Target, a glyoxalase/fosfomycin resistance/dioxygenase domain-containing protein from Bacillales: MDGQVIFFFMPVKDLKQAKQLYRDTLGLTESWREGDKIVGFKLPNTDIELMVEEVSEGTPSAPGPIFLVPSVQDIYEKGSDTLQFIDEPGETPDGLWLSAKDDSGNGIYFTDESKATANA

Starting binder, a nanobody: DVQLVESGGGLVQAGGSLRLSCAASGFSLKTFNTYWGRQAPGKGREWVSGILRIGGKIAYASSVKGRFTISRDNAKNTLYLQMNNLKPEDTALYYCARHLQPVPGGEYWGQGTQVTVSS

Folding the sequences together gives this model.
Amino acid sequence: MDGQVIFFFMPVKDLKQAKQLYRDTLGLTESWREGDKIVGFKLPNTDIELMVEEVSEGTPSAPGPIFLVPSVQDIYEKGSDTLQFIDEPGETPDGLWLSAKDDSGNGIYFTDESKATANA
Amino acid sequence: DVQLVESGGGLVQAGGSLRLSCAASGFSLKTFNTYWGRQAPGKGREWVSGILRIGGKIAYASSVKGRFTISRDNAKNTLYLQMNNLKPEDTALYYCARHLQPVPGGEYWGQGTQVTVSS
């Protein structure tokens, strides 16, 4: 697969408690925030960041890598017996987003830059 | 706090040059797709140039290609736009932006810096 991991998605119940763990106990550096529900933490020895997002209780979210790929739509159309899409692709500022789980229940996420490429 | 602060705008004669700066704080520019855009009076926002996070790919709108050069200094956390051979139609409010690629609504724009090109 042509692609690069850009974030590791980490769904949490309570962002304040998660910040106490990742920032205060584990000593990770907070890199950025998006609204009140998402915080990015730098990871040591890599450019990949932990994307910590507070999710509602009962939301079927699983932690996992976020891949930047050439085309989310191609992945969605091809599919796989062991790749279960949670929803249809959604829109992001620069492209599409696609959430999936493998057959073990791990999260696997895809995004592309289809809007950014179209603007270039 | 996330901030994008543009500077370097002003009044310049046609054929002249300006260098715009966009100082970022509260986040690292290299983590995001970063762009310059502009808005001329009475017109909508126009995408001008960008640097994509992955691979550092650089792109330009056709109207500025060959005249404008985008660059990024990660140590200074600053995005630049070198504008050469300016034309009156380049007159606009210029702003920088960053997009958080995997998040819907993950874009943030600065307030902009005015560039006015006199004929």

The target site combines strands bearing hydrophobic residues (Ile6, Phe7, Trp32, Met51, Trp97) and glutamates (Glu34, Glu49, Glu53) with loops carrying Asp47, Asp94 and Glu113. Numbering is sequential along each chain, with no antibody scheme, and all mutations are in the binder. The parent is the best design so far. Structures and binding effects here are computed, so experiments might show something different.

## Variant 1

Q: A59E adds an acid to CDR2, and P102L replaces a rigid CDR3 proline. The parent has no reliable pose, so their contacts are unknown. Is this a gain or a loss?

A: A predicted loss. The variant cannot be placed reliably either, so contacts offer no explanation.

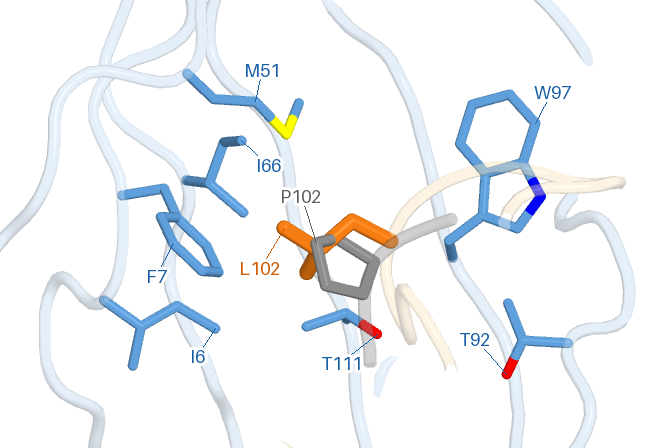
P102L near target Phe7, Met51 and Trp97, with the old side chain gray, the new one orange and target residues blue. Here and below, any dashes link polar atoms that lie close in one sampled model; only those that persist from model to model count as bonds in the text.

## Variant 2

Q: N33F replaces a CDR1 amide, its contacts unknown, with an aromatic ring. Does the variant bind more tightly than the parent?

A: No, it is predicted to bind less tightly. There is still no dependable pose to suggest why.

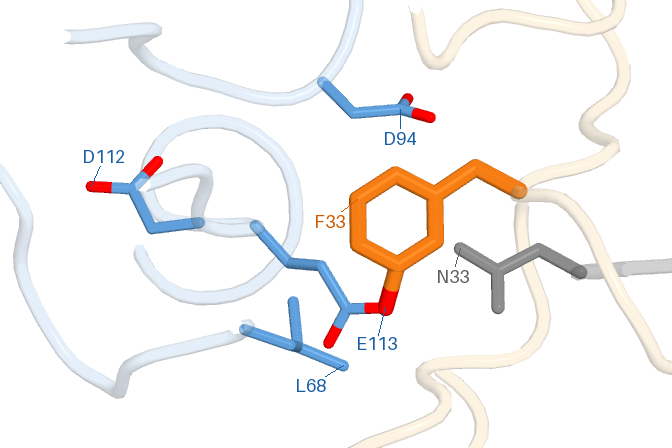
N33F near target Leu68, Asp94 and Glu113.

## Variant 3

Q: F27N makes a CDR1 residue with unknown partners smaller and polar. Does binding retain, exceed or fall short of the parent's level?

A: It exceeds it in the prediction, and F27N is carried forward. A credible pose emerges, with Asn27 grazing target Ser31 and Trp32. Such light contact hardly explains the gain; removing the ring may help CDR1 settle.

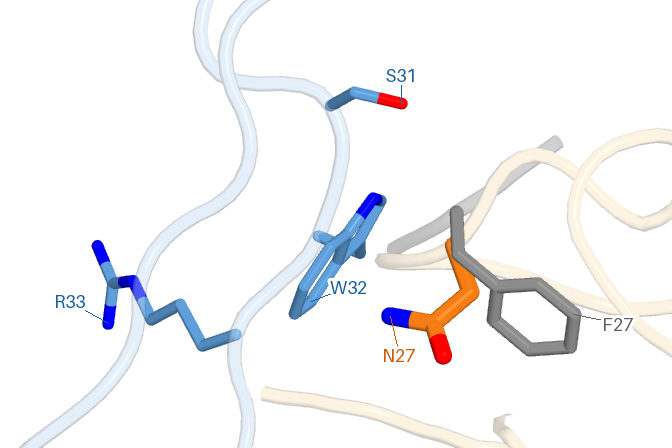
F27N near target Ser31, Trp32 and Arg33.

## Variant 4

Q: K57L, R98H, V103L and P104Y come together. In CDR2, Lys57 hydrogen-bonds to target Asn119. In CDR3, Arg98 forms a salt bridge with target Glu34, Val103 rests against target Glu34 and Met51, and Pro104 skims target Glu91 and Pro93. Does the set help or hurt?

A: It hurts predicted binding badly, and the pose becomes uncertain. Losing two positive charges against an acidic site may contribute, but no mutation can be singled out.

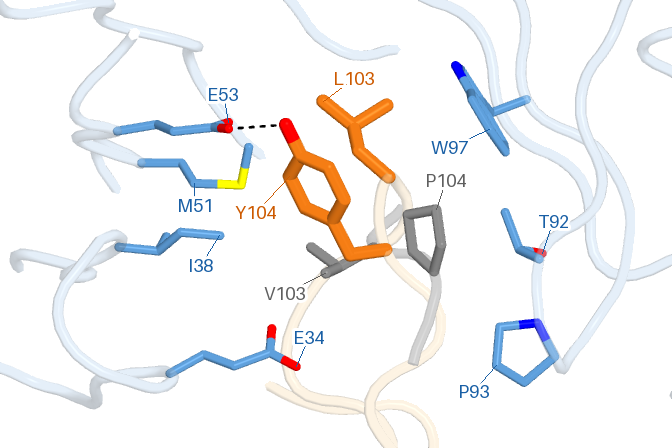
V103L and P104Y near target Glu34, Met51 and Pro93.

## Variant 5

Q: N33F returns, now alongside F27N. Binder Asn33 hydrogen-bonds to target Asp94 and Glu113. Would you expect a gain or a loss?

A: A predicted gain, and N33F is kept. Phe33 lies against target Asp94 and Ala116, and the pose shifts. Binder Asn27 now hydrogen-bonds to target Ser31 and Glu49, and the binder's Gly26 backbone to target Lys42, though other contacts disappear. Since this mutation hurt earlier, its benefit apparently depends on F27N.

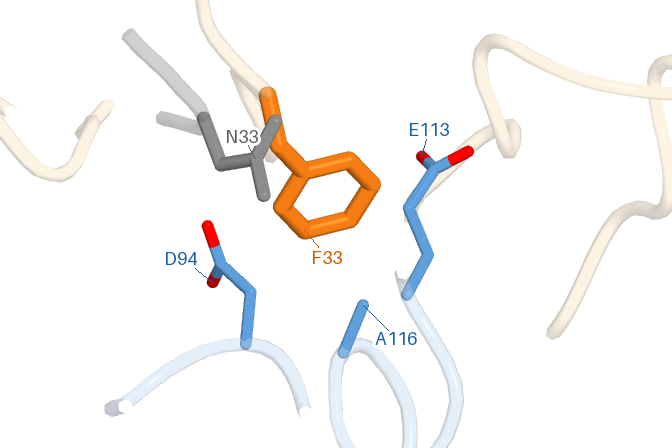
N33F near target Asp94, Glu113 and Ala116.

## Variant 6

Q: K30Y replaces a CDR1 lysine whose backbone hydrogen-bonds to target Gln4. Is binding tighter than the parent's?

A: No, it is computed to be far weaker, with no trustworthy pose. Tyrosine could make the same backbone bond, so that contact does not explain the loss.

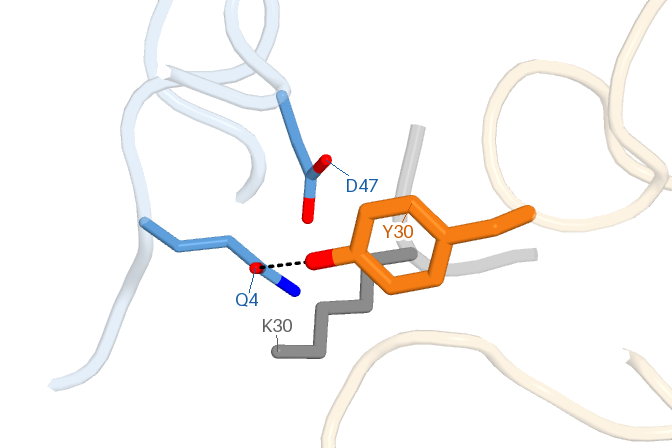
K30Y near target Gln4 and Asp47.

## Variant 7

Q: F32Y adds a hydroxyl to a CDR1 ring nestled against target Phe7 and Trp32. Does the variant match, exceed or fall short of the parent?

A: Its modelled binding falls short. Tyr32 touches target Phe7 and Glu49 and hydrogen-bonds to Trp32 and Glu49, while binder Gln101 gains bonds to target Thr92 and Asp94. These may not repay the cost of stripping water from the hydroxyl.

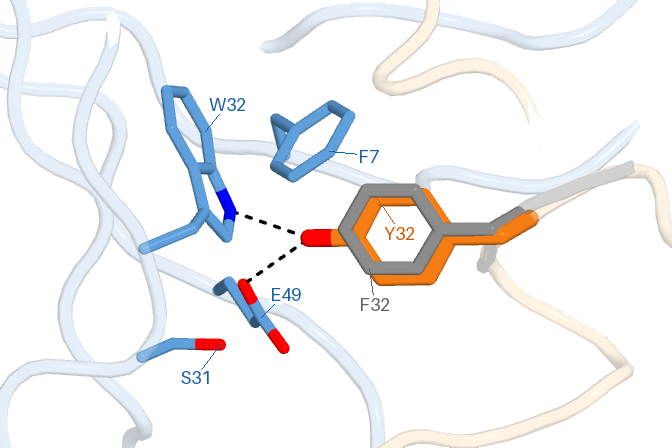
F32Y near target Phe7, Trp32 and Glu49.

## Variant 8

Q: R53K keeps a positive charge in CDR2. Arg53 leans on target Leu68 and holds target Glu113 through packing, a salt bridge and a backbone hydrogen bond. Does lysine help or hurt?

A: It hurts greatly in the prediction, leaving no reliable pose. Charge alone seems insufficient; arginine's broad, flat tip probably supplies geometry that lysine cannot.

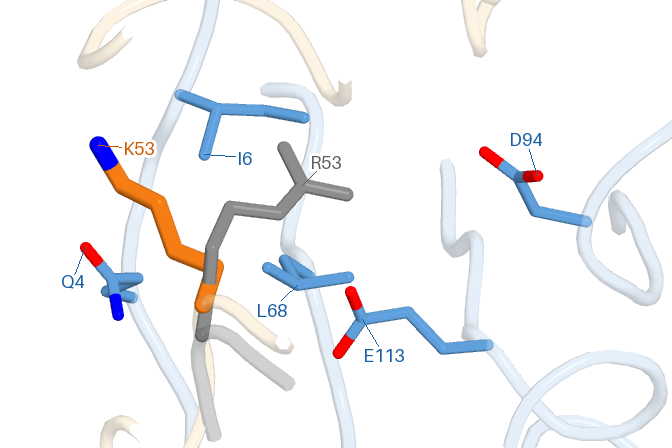
R53K near target Leu68, Asp94 and Glu113.

## Variant 9

Q: T31N replaces a CDR1 threonine that contacts target Phe7 and hydrogen-bonds to the target's Asp47 backbone. Is it a gain or a loss, in your view?

A: A large predicted loss, and the binder's placement becomes unclear. The longer amide may fit poorly in this parent's arrangement.

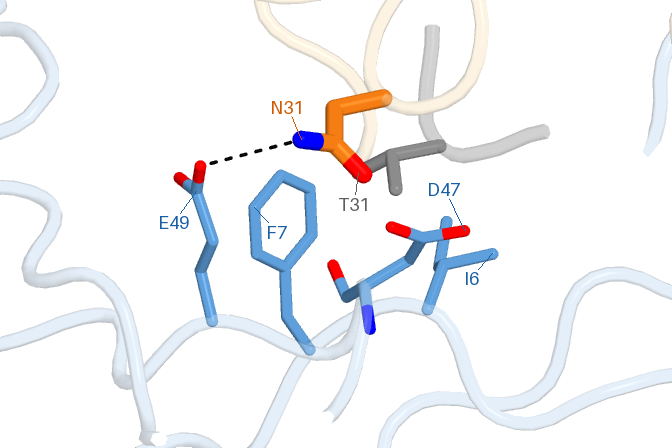
T31N near target Ile6, Phe7 and Asp47.

## Variant 10

Q: T31N is paired with Q101F. Binder Thr31 engages target Phe7 and Asp47, while Gln101 in CDR3 only brushes target Trp32 and Met51. Does the pair bind more tightly than the parent?

A: No, much less tightly by prediction, again without a credible pose. The added ring does not rescue T31N here.

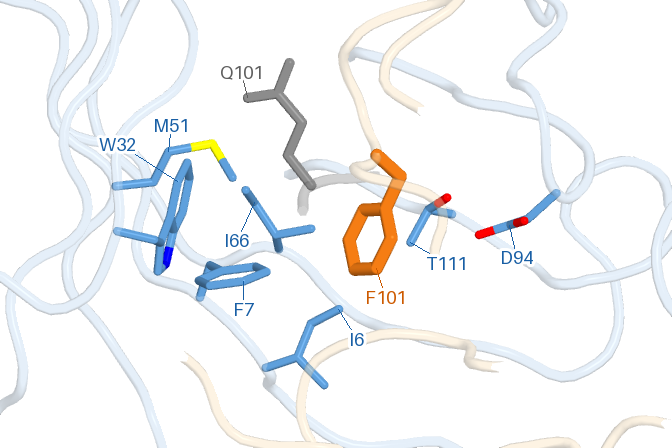
Q101F near target Phe7, Trp32 and Met51.

## Variant 11

Q: V103R and P104N replace two CDR3 residues that scarcely reach target Pro93. Does binding retain, exceed or fall short of the parent's level?

A: It is predicted to exceed it, and both mutations are kept. Arg103 forms a salt bridge with target Glu53 and lies against Trp97, whereas Asn104 only grazes target Glu34 and Pro93. Arginine suits an acid beside an aromatic ring, but removing proline may also matter, and contacts change elsewhere.

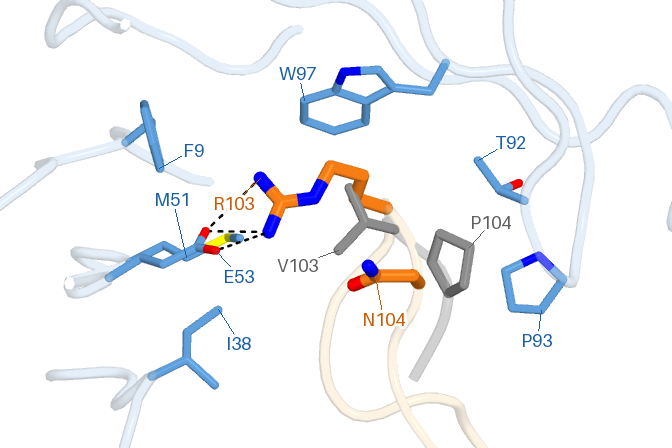
V103R and P104N near target Glu53, Pro93 and Trp97.

## Variant 12

Q: T31N is tried on the new parent, whose Thr31 touches target Ile6 and Phe7 and bonds to the target's Asp47 backbone. Does it help or hurt?

A: Neither: predicted binding is about the same, and the parent stays. Asn31 keeps the Phe7 and Asp47 contacts, while gains and losses elsewhere may cancel. The altered CDR3 seems to make this mutation tolerable.

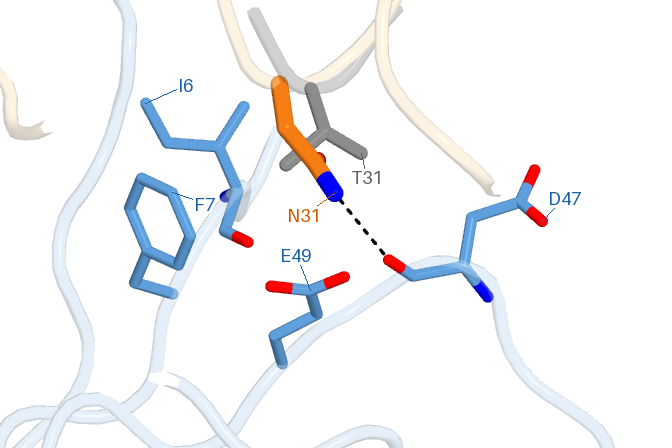
T31N near target Phe7, Asp47 and Glu49.

## Variant 13

Q: R103W puts a bulky indole where the CDR3 arginine meets target Glu53 and Trp97. Would you call it a gain or a loss?

A: A large computed loss. Trp103 hydrogen-bonds to target Glu53 and spreads over target Phe9, Gly58, Thr59, Pro60 and Trp97. However, the salt bridge goes, the pose shifts and CDR1 loses hydrogen bonds, which probably outweighs the added packing.

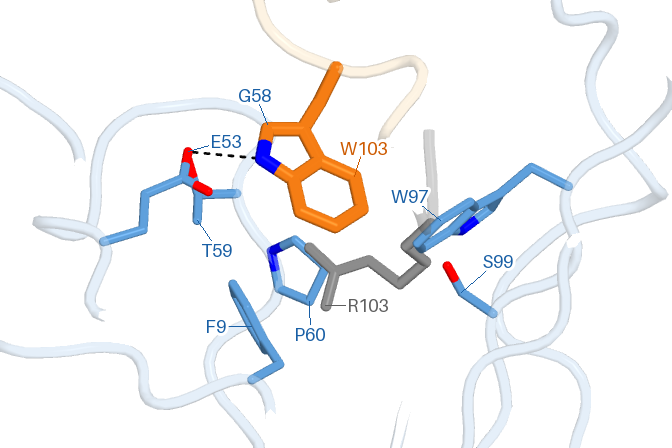
R103W near target Phe9, Glu53 and Trp97, with the old binder laid onto the new pose.

## Variant 14

Q: F33I substitutes a branched side chain for the CDR1 ring touching target Asp94 and Ala116. Does binding tighten?

A: No, it is expected to weaken greatly. Ile33 contacts target Asp94 and Glu113 but misses Ala116, and binder Ile54 loses its backbone bond to target Glu113. The ring's shape seems to matter beyond its hydrophobicity.

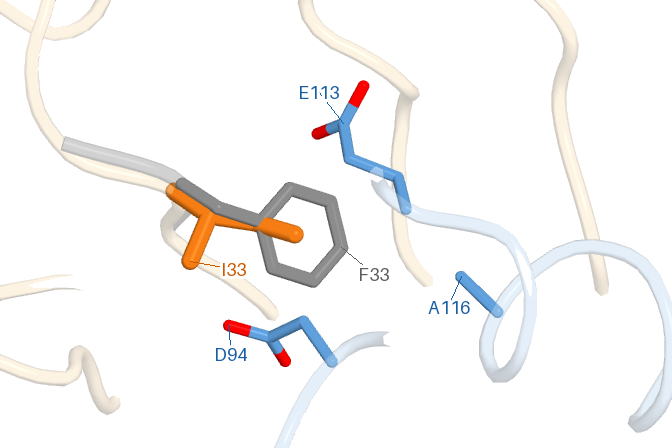
F33I near target Asp94, Glu113 and Ala116.

## Variant 15

Q: N27I replaces the CDR1 amide bonded to target Ser31 and Glu49 with a hydrocarbon. Does the variant match, exceed or fall short of the parent?

A: It falls far short in predicted binding. Ile27 finds no lasting partner, and binder Gly26 and Thr31 lose contacts too. Asparagine probably helps position the loop through bonds that neither isoleucine nor phenylalanine can make.

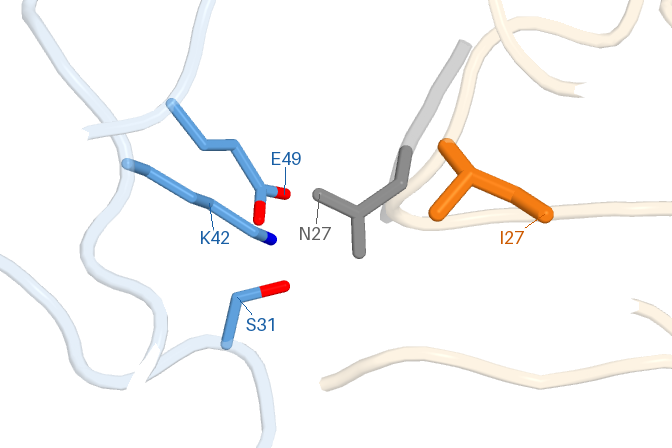
N27I near target Ser31, Lys42 and Glu49.

## Variant 16

Q: N27Y, T31V, F33K and N104L are combined. Binder Asn27 bonds to target Ser31 and Glu49, Thr31 engages target Ile6, Phe7 and Asp47, Phe33 meets target Asp94 and Ala116, and Asn104 skims target Glu34 and Pro93. Do they help or hurt?

A: They hurt severely in the model. Lys33 forms a salt bridge with target Asp94 and Leu104 contacts target Glu34, but Tyr27 has no stable partner and Val31 touches target Asp47 without bonding. Lost CDR1 hydrogen bonds may contribute, though no cause is isolated.

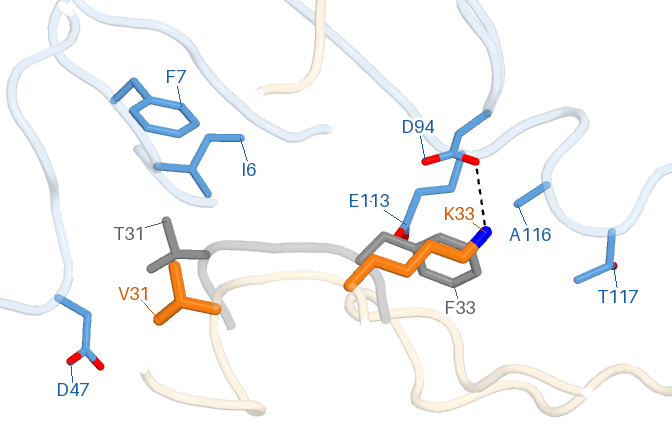
F33K and T31V near target Phe7, Asp47 and Asp94.

## Variant 17

Q: S28T, K30Y, T31N and Q101F are combined. Binder Ser28 touches target Asp47, the Lys30 backbone bonds to target Gln4, and Thr31 engages target Ile6, Phe7 and Asp47. Binder Gln101 contacts target Trp32, Ile38 and Met51 and bonds to Glu34. Is this a gain or a loss?

A: A predicted gain, and all four are kept. Tyr30 lies along target Gln4, Val5, Ile6, Asp47 and Ile48, bonding to the Val5 backbone. Asn31 bonds to the target backbone at Ile6 and Asp47. Phe101 settles among target Phe7, Met51, Trp97 and Thr111, its backbone bonding to Glu34, while Thr28 makes no lasting contact. Three of these mutations appeared in earlier losses, so the benefit probably depends on their combination or on this parent.

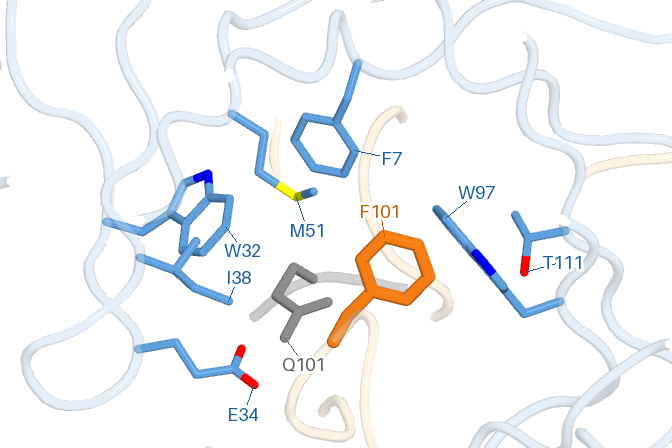
Q101F near target Phe7, Met51, Trp97 and Thr111.

## Variant 18

Q: F101Y adds a hydroxyl to the CDR3 ring among target Phe7, Met51, Trp97 and Thr111. Does the variant bind more tightly?

A: No, about as tightly by prediction, so the parent stays. Tyr101 rests against target Trp32 and Met51, suggesting that this patch accommodates a ring in more than one way.

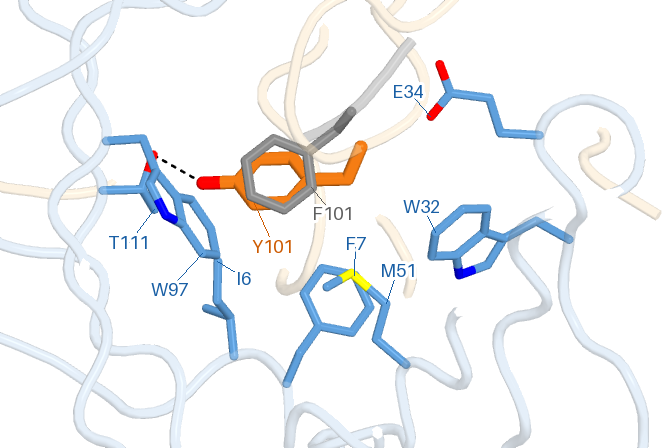
F101Y near target Phe7, Trp32 and Met51.

## What the predictions favor

The best design is variant 17: DVQLVESGGGLVQAGGSLRLSCAASGNTLYNFFTYWGRQAPGKGREWVSGILRIGGKIAYASSVKGRFTISRDNAKNTLYLQMNNLKPEDTALYYCARHLFPRNGGEYWGQGTQVTVSS

It carries F27N, S28T, K30Y, T31N, N33F, Q101F, V103R and P104N. It is predicted to bind far better than the start, with a confidently modelled interface.

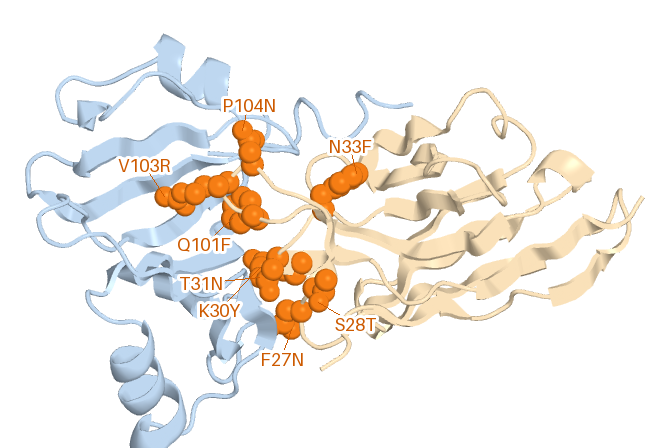
The final complex, with the target pale blue, the binder pale orange and side chains that differ from the start as orange spheres.

In CDR1, the predictions favor a small hydrogen-bonding residue, asparagine, at 27, and phenylalanines at 32 (against target Phe7 and Trp32) and 33 (against target Asp94 and Ala116). Binder Tyr30 and Asn31 grip the target backbone, but are favored only in combination with other mutations.

In CDR2, they favor Arg53 facing target Glu113, with binder Ile54 and framework Trp47 adding packing. In CDR3, they favor an aromatic ring at 101 beside target Met51 and arginine at 103 opposite target Glu53.

They disfavor hydrophobic residues at 27, tyrosine at 32, isoleucine at 33, lysine at 53 and tryptophan at 103. Neither extra contacts nor similar chemistry guarantees better predicted binding, and a mutation's effect can change with its parent.